# A minibinder against a DUF1990 domain-containing protein

The starting design is a 67-residue minibinder modelled against a DUF1990 domain-containing protein from Lewinellaceae. All structures and effects on binding described here come from computation, not experiment.

Target sequence: MRVSFRRPTPAQLTAFLEKSGGLPFSYSQTGASAGEFPDGFDHDVNAVYLGEGEDLFRRAKDALFNWVMFPPGWTFAWSNGRLPEKGTPVAVVFRLFGLWWLNGARVVYRIDAPVKAGFAYGTLANHIECGEEQFAVELRSDGSVWYTLKAFSRPRFLPARMIYPVARRFQRRFVRHSFLAMKKALAHE

Starting design: MEFKSLDDLLAYAKKHDLYVAISYDKDAPDDDGPKFTVLPGKNLENDDDEFTDSNVENVIKYLKKYA

Here is the predicted structure of the unmutated complex.
Amino acid sequence: MRVSFRRPTPAQLTAFLEKSGGLPFSYSQTGASAGEFPDGFDHDVNAVYLGEGEDLFRRAKDALFNWVMFPPGWTFAWSNGRLPEKGTPVAVVFRLFGLWWLNGARVVYRIDAPVKAGFAYGTLANHIECGEEQFAVELRSDGSVWYTLKAFSRPRFLPARMIYPVARRFQRRFVRHSFLAMKKALAHE
Amino acid sequence: MEFKSLDDLLAYAKKHDLYVAISYDKDAPDDDGPKFTVLPGKNLENDDDEFTDSNVENVIKYLKKYA
Repeated sequence: MRVSFRRPTPAQLTAFLEKSGGLPFSYSQTGASAGEFPDGFDHDVNAVYLGEGEDLFRRAKDALFNWVMFPPGWTFAWSNGRLPEKGTPVAVVFRLFGLWWLNGARVVYRIDAPVKAGFAYGTLANHIECGEEQFAVELRSDGSVWYTLKAFSRPRFLPARMIYPVARRFQRRFVRHSFLAMKKALAHE
Repeated sequence: MEFKSLDDLLAYAKKHDLYVAISYDKDAPDDDGPKFTVLPGKNLENDDDEFTDSNVENVIKYLKKYA
């Protein structure tokens, strides 16, 4: 984890990714977001209806693979121009409390099927939390298109458990703003 | 996790074109099972109208105030 007063430059983000590239996952249950979530973590399953049809699904898939679901203004994901594929390192960046927080993650798997698209990333040893998060869009059999955000997570340090209600409120804020970002992006043709 | 009642909630939200964020928390210390959280307003920027309950029927009842 790295903290700075100013928005990280591309050079700083590239250096952070290089340092993160050799780090292990901070949890052992890699890939578990694709199935039954492990005990000992918080489980979150979030869904929002986006609209109807194959064209909307394709647009939602493109938005997701371009990290559009990261709320602008206080979050972004940086992968040095690489697509979210298994093994892709990611800097997950948040602006909180007047500071910029850099956290290491790595893509665990990608979903690219006719009716479901997305990916999951897991936290690295330089992340403030332990866990895995799946971002997916789905074209259901009734023609509806849904965006889902599924996660299992826990605080990495014992002191972080004392402020856990605040951390959970932050996670819910991310979900709300992620849903809003996707809906805004897809509202324009 | 049982999503039968969740499917009813999602169908209601779709039918009424509501902005609904639905989540559950399996690690609740009181062992009550999953909880359902919804945000029934069209403005997802804040959580003023957030509602959480373990019984999906109560969540649907809450959402009917905004349909």

The binder's first helix lies against the target's strands, with Leu10 on target Trp146 and Lys14 forming salt bridges to target Glu52 and Asp142. Its first strand runs beside target residues Asp42 to Val45. Binder Ala21, Leu39 and the loop from Leu44 to Asp47 meet a helical surface of the target that includes Arg176, Phe179 and Leu180.

Each trial mutates the running best and is compared with it.

## Trial 1: L6F, D7E, D47E

With L6F, D7E and D47E, the binder's predicted hold on the target tightens. In the first helix, Leu6 has no steady contact, whereas the larger Phe6 packs on target Val45 and Ala47. Asp7 only grazes target Arg140, but glutamate, one carbon longer, forms a salt bridge with it.

In the binder's loop, residue 47 switches its salt bridge from target Arg169 to Arg176, and Glu50 gains one with target Arg172. Added nonpolar packing and better reach probably help, though no single mutation can take the credit. All three are carried forward.

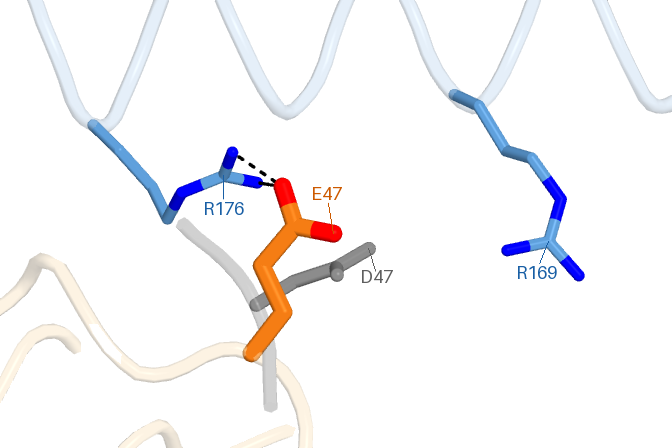
D47E near target Arg169 and Arg176, with the old side chain in gray, the new one in orange and target residues in blue. Throughout, dashed lines are the polar contacts of just the one model drawn; a bond that most other predictions lack is treated as absent in the text.

## Trial 2: Y19Q, A21W

Upon Y19Q and A21W, the complex is predicted to form less readily. Tyr19, in a binder loop, rests on target Lys183, which Gln19 hardly reaches. On the first strand, Trp21 keeps alanine's contact with target Phe179, adds packing on Val175 and Arg176, and hydrogen-bonds to Asn46.

However, binder Lys14 leaves target Tyr49 and Trp146. The bulky tryptophan may disturb the fit of the helix, although its effect cannot be separated from that of Y19Q. Neither mutation is kept.

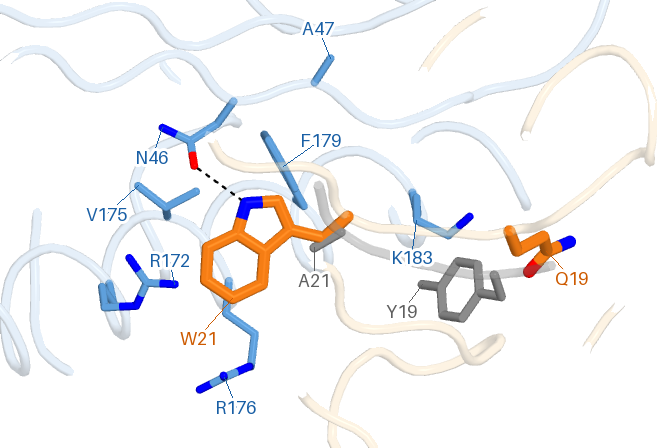
A21W and Y19Q, with target residues including Asn46, Arg176, Phe179 and Lys183.

## Trial 3: K26H

In the K26H variant, the modelled hold on the target is about the same. Lys26, on the first strand, packs on target His43 and pairs with its backbone. His26 instead lies against target Gly40 and Phe41, with a backbone hydrogen bond to Asp42, while binder Glu50 loses its bridge to target Arg172. The exchange appears roughly even, and Lys26 stays.

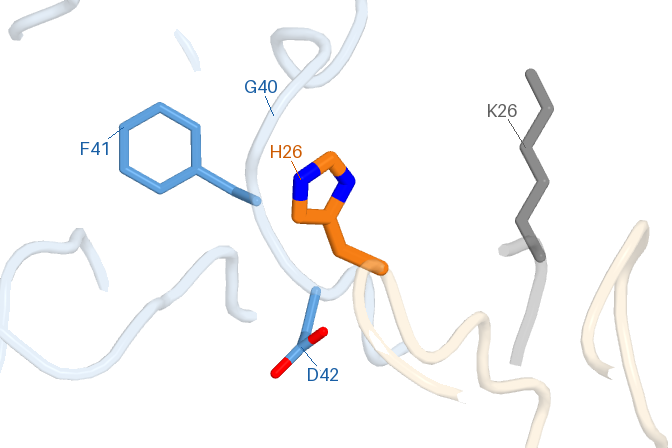
K26H near target Gly40, Phe41 and Asp42, with the old binder laid onto the new pose.

## Trial 4: L10Q, S23P, E50A

With L10Q, S23P and E50A in place, the binder is expected to bind far worse. No reliable bound arrangement emerges, so only the old contacts can guide an explanation.

Glutamine puts a polar group where the helix's Leu10 packs on target Ala47 and Trp146. Proline removes a backbone NH from the first strand, where Ser23 lightly brushes target Val45 and Asn46. Alanine cannot make loop residue Glu50's bridge to target Arg172. Any of these could contribute, and all are dropped.

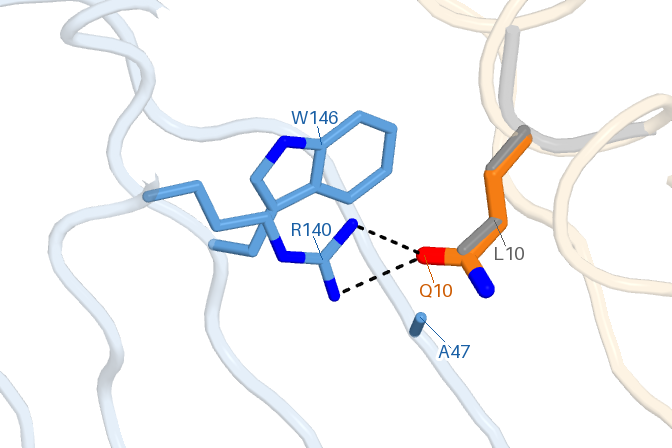
L10Q, with target Ala47, Arg140 and Trp146.

## Trial 5: E7A, Y24T, L44A

The binder is altered by E7A, Y24T and L44A. Its predicted grip loosens, and its placement becomes uncertain. Alanine removes the charge that pairs Glu7 with target Arg140, and most of the Leu44 side chain that rests on target Leu180. Tyr24 pairs with target Val45 through its backbone, which threonine could in principle also do. The lost charge and nonpolar surface are therefore plausible causes, but remain unseparated. The running best stands.

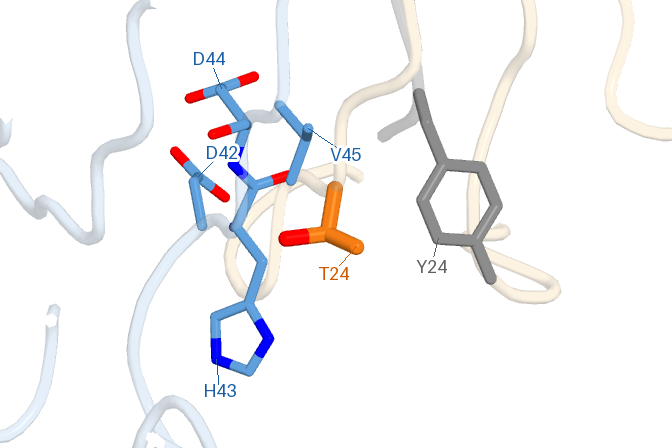
Y24T near target Asp42 to Val45, with the variant laid onto the earlier design's pose.

## Trial 6: D27Q, A28L, E47R

The D27Q, A28L and E47R variant will presumably bind on par with the running best. Binder loop residue 27 makes only glancing contacts as either aspartate or glutamine. Ala28 just skims target Asp42, whereas Leu28 packs on Gly40 and Phe41 and makes a backbone hydrogen bond to Asp42.

Arg47 still packs on target Arg176 but replaces a salt bridge with neighbouring positive charges, and binder Glu50 loses its bridge. Gains and losses may cancel, and nothing is carried forward.

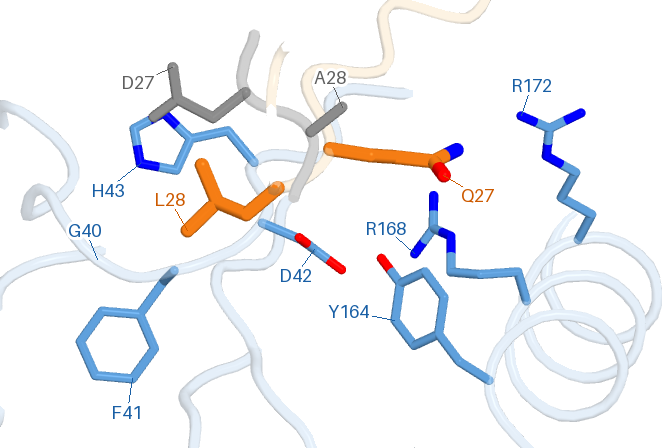
D27Q and A28L, with target residues including Gly40, Phe41, Asp42 and Arg168.

## Trial 7: E7W, Y19V, D25T

With E7W, Y19V and D25T, the computed hold is essentially unchanged. Trp7 packs on target Arg140 in place of a salt bridge, and Val19 loses tyrosine's contact with target Lys183. On the first strand, Asp25 bridges to target Arg168 but also sits near the like-charged Asp44. Neutral Thr25 sheds both interactions.

Binder Asp27 takes over the Arg168 bridge, though close to target Asp42, and binder Tyr24 gains packing on target Val45. These adjustments may offset the losses. The running best remains.

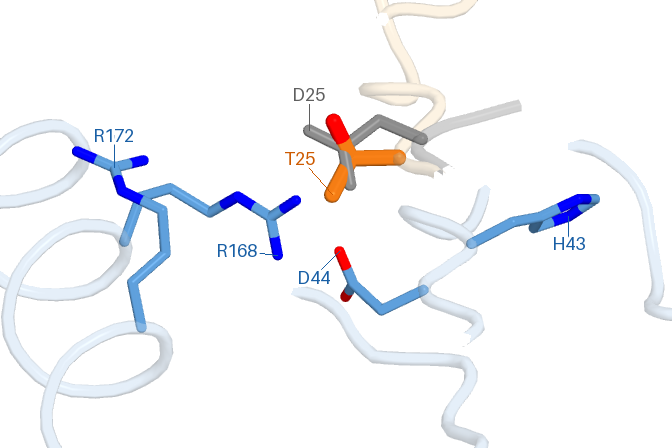
D25T, with target His43, Asp44, Arg168 and Arg172.

## Trial 8: L10V, E50D

Upon L10V and E50D, the modelled complex forms less readily. Val10 still touches target Trp146 but loses leucine's contact with Ala47. Asp50 bridges to target Arg176 instead of Arg172. Since other variants lose the Arg172 bridge without an overall penalty, reduced packing at position 10 is the likelier cause, though it is not isolated. Both mutations are discarded.

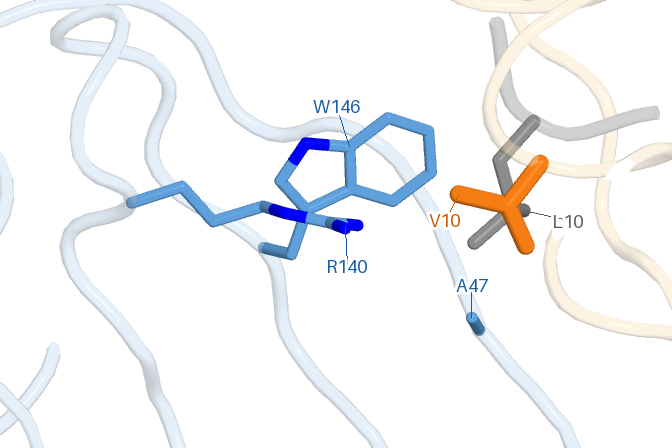
L10V, with target Ala47, Arg140 and Trp146.

## Trial 9: E7K

In the E7K variant, the predicted hold is weaker, and the binder has no dependable placement. Lysine puts a positive charge where Glu7 pairs with target Arg140, presumably turning attraction into repulsion. This single mutation shows that position 7 matters to the prediction, and glutamate stays.

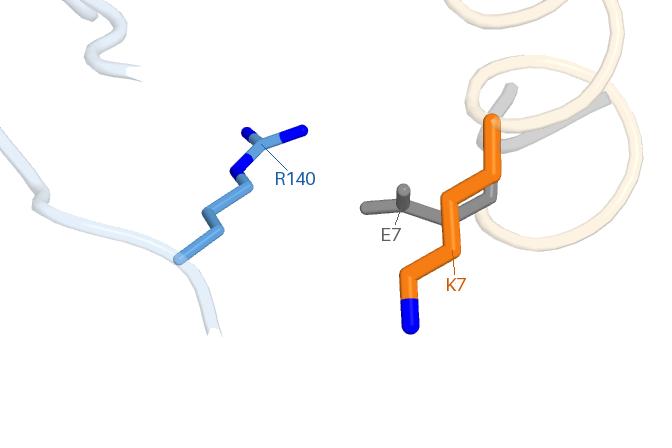
E7K and target Arg140.

## Trial 10: E7Q, S23R, E50K

With E7Q, S23R and E50K together, the model suggests that the binder binds worse, and it leaves the bound arrangement unresolved. Gln7 lacks the charge that pairs with target Arg140, and Lys50 reverses the one that pairs with target Arg172. Arg23 brings a long, positive side chain to a strand position beside target Val45 and Asn46. All three make the binder more positive, which probably suits this arginine-rich surface poorly. None is kept.

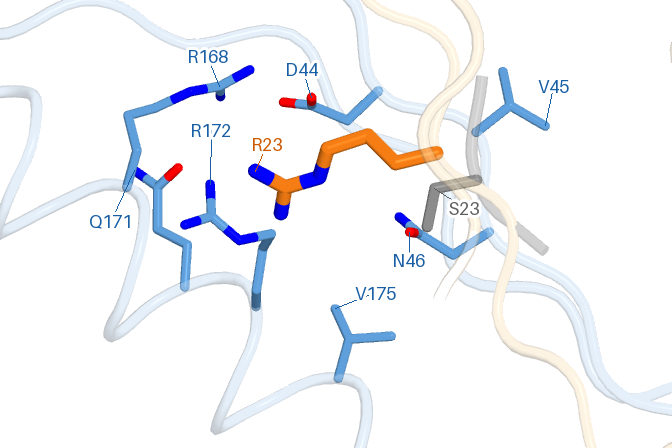
S23R, with target residues including Val45, Asn46, Arg168 and Arg172.

## Trial 11: F6K, E45K

The binder is altered by F6K and E45K, and its computed grip loosens. The helix's Phe6 packs on target Val45 and Ala47, and the loop's Glu45 on target Leu180, but neither lysine finds a steady partner. Binder Glu7 also loses its bridge to target Arg140. A charged side chain is probably a poor substitute for the ring on that nonpolar patch, though E45K may share the blame. Both are dropped.

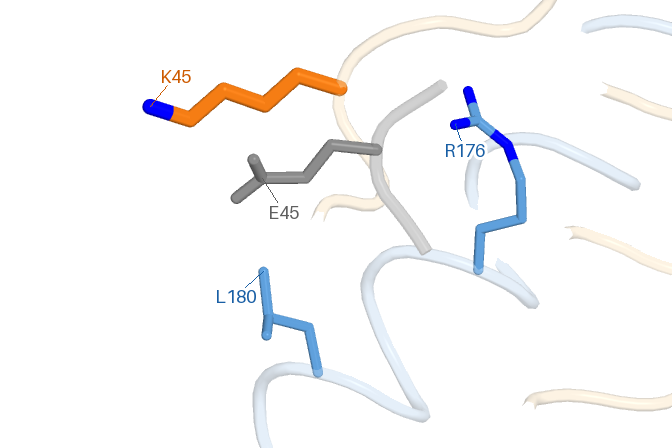
E45K, with target Arg176 and Leu180.

## Trial 12: E7L, D25A, E47D

The E7L, D25A and E47D variant is expected to bind about as well as the running best. Leu7 loses the bridge to target Arg140, and Asp47 bridges to target Arg169 instead of Arg176. Ala25 gives up the bridge to target Arg168 but escapes the like charge of Asp44.

As in trial 7, binder Tyr24 gains packing on target Val45, hinting that a neutral residue 25 lets the strand settle more closely. The running best is retained.

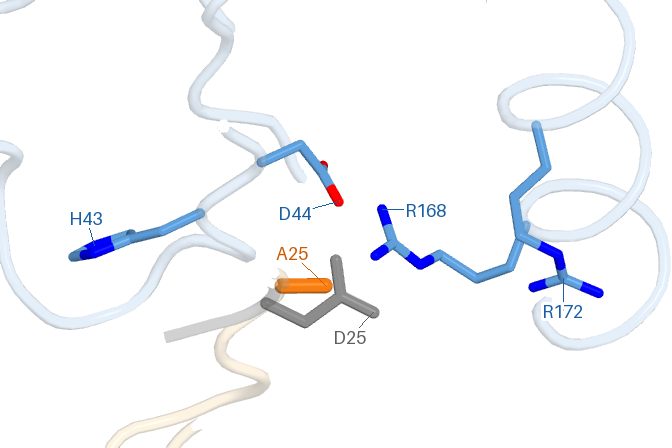
D25A, with target His43, Asp44, Arg168 and Arg172.

## Trial 13: L18V, Y19K

With L18V and Y19K, the predicted hold stays about the same. Binder loop residue 18 has no steady contact in either form. The binder shifts, and Lys19 packs on target Tyr49, where Tyr19 rests on target Lys183. Binder Lys14 leaves Tyr49, while binder Ala21 and Tyr24 gain packing on target Val48 and Val45, respectively. Tyrosine thus seems replaceable at position 19, but neither mutation is adopted.

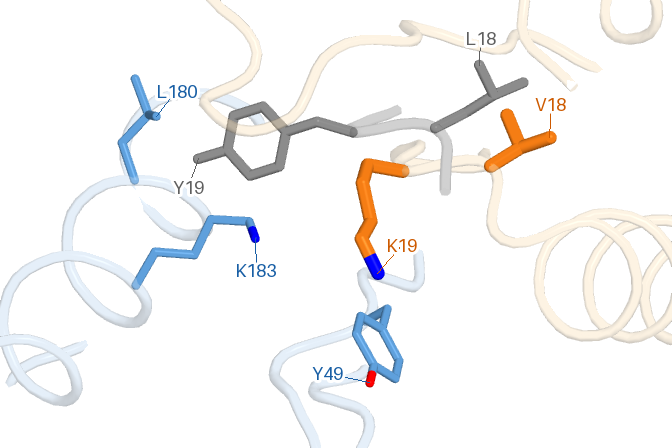
Y19K and L18V, with target Tyr49, Leu180 and Lys183.

## Trial 14: E7L

Upon E7L alone, the complex is computed to form less readily. Leucine only brushes target Arg140 and cannot replace glutamate's salt bridge. This suggests that the bridge is useful and that D25A, E47D or both compensate for its loss in trial 12. Glu7 is kept.

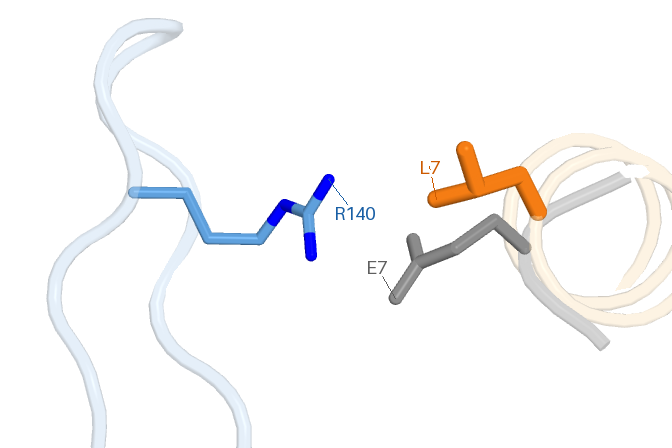
E7L and target Arg140.

## Trial 15: Y24M

In the Y24M variant, the modelled hold is stronger. Met24 preserves the first strand's backbone hydrogen bond to target Val45 and adds packing against it. The flexible, nonpolar side chain may fit here more easily than tyrosine's ring.

The binder also shifts. Its Asp27 packs on target Asp42, bringing its charge near Asp42 and Asp44. Its Lys14 loses contact with target Asp142 and Trp146, and its Glu50 with target Arg172. Despite these apparent costs, the variant becomes the running best.

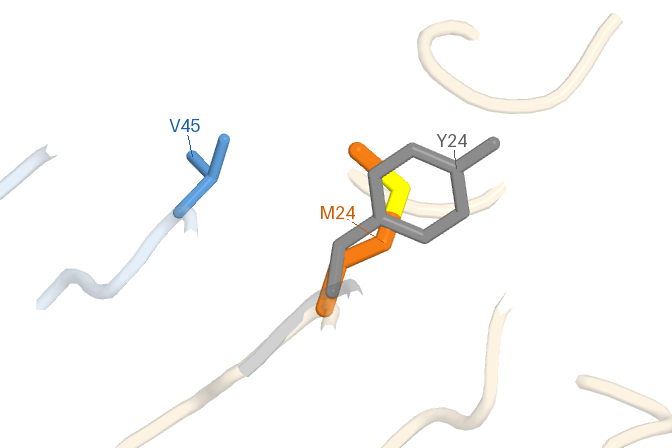
Y24M and target Val45.

## Trial 16: E2D, E45D

With E2D and E45D in place, the binder plausibly binds better, according to the prediction. Residue 2, near the binder's N-terminus, has no steady contact before or after. In the loop, Glu45 packs on target Leu180 and bridges to Lys184, and the shorter Asp45 does neither. Binder Met1 gains packing on target His43, but the contacts do not clearly explain the improvement. Both mutations are carried forward.

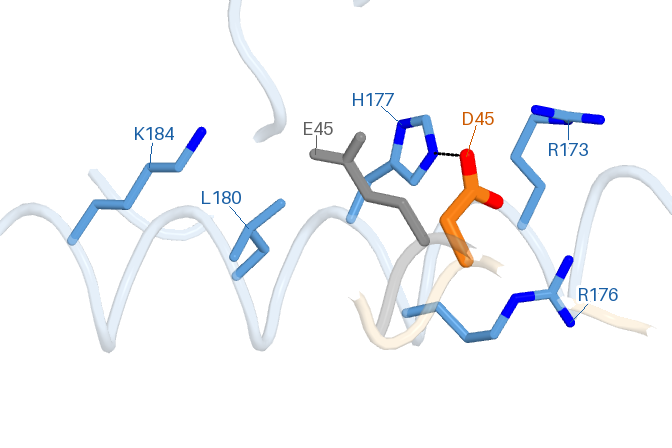
E45D, with target residues including Arg176, Leu180 and Lys184.

## The best design

The overall best comes from trial 16 and carries E2D, L6F, D7E, Y24M, E45D and D47E. It is predicted to bind far better than the starting design, with a confidently modelled interface.

Final design: MDFKSFEDLLAYAKKHDLYVAISMDKDAPDDDGPKFTVLPGKNLDNEDDEFTDSNVENVIKYLKKYA

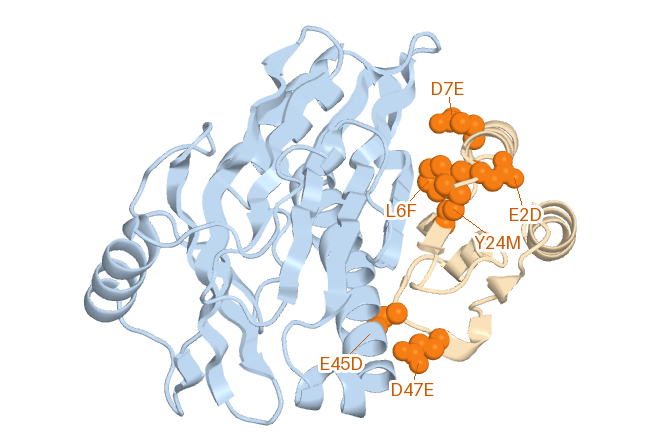
The final complex, with the target in pale blue, the binder in pale orange and side chains that differ from the start as orange spheres.

## What the target wants from a binder

The predictions favor a binder strand paired along the target's edge, with the backbones of binder Ile22, Met24 and Lys26 bonded to target Ala47, Val45 and His43, respectively. Nonpolar side chains cover this region: methionine at 24, phenylalanine at 6 and leucine at 10, which also reaches target Trp146. Binder Lys14 pairs with target Glu52, while binder Ala21 and Leu44 rest on target Phe179.

They also favor acidic residues facing the target's arginines, most clearly glutamate at 7 for Arg140. Binder Glu47 and Glu50 pair with target Arg176, though their individual value is less certain. Binder positions 18, 19, 25 and 26 appear more tolerant.

The clearest things to avoid are lysine or a lone change to leucine at 7. Combined mutations also argue, less directly, against lysine at 6, a smaller or polar residue at 10, tryptophan at 21, proline at 23 and added positive charge near the target's arginines.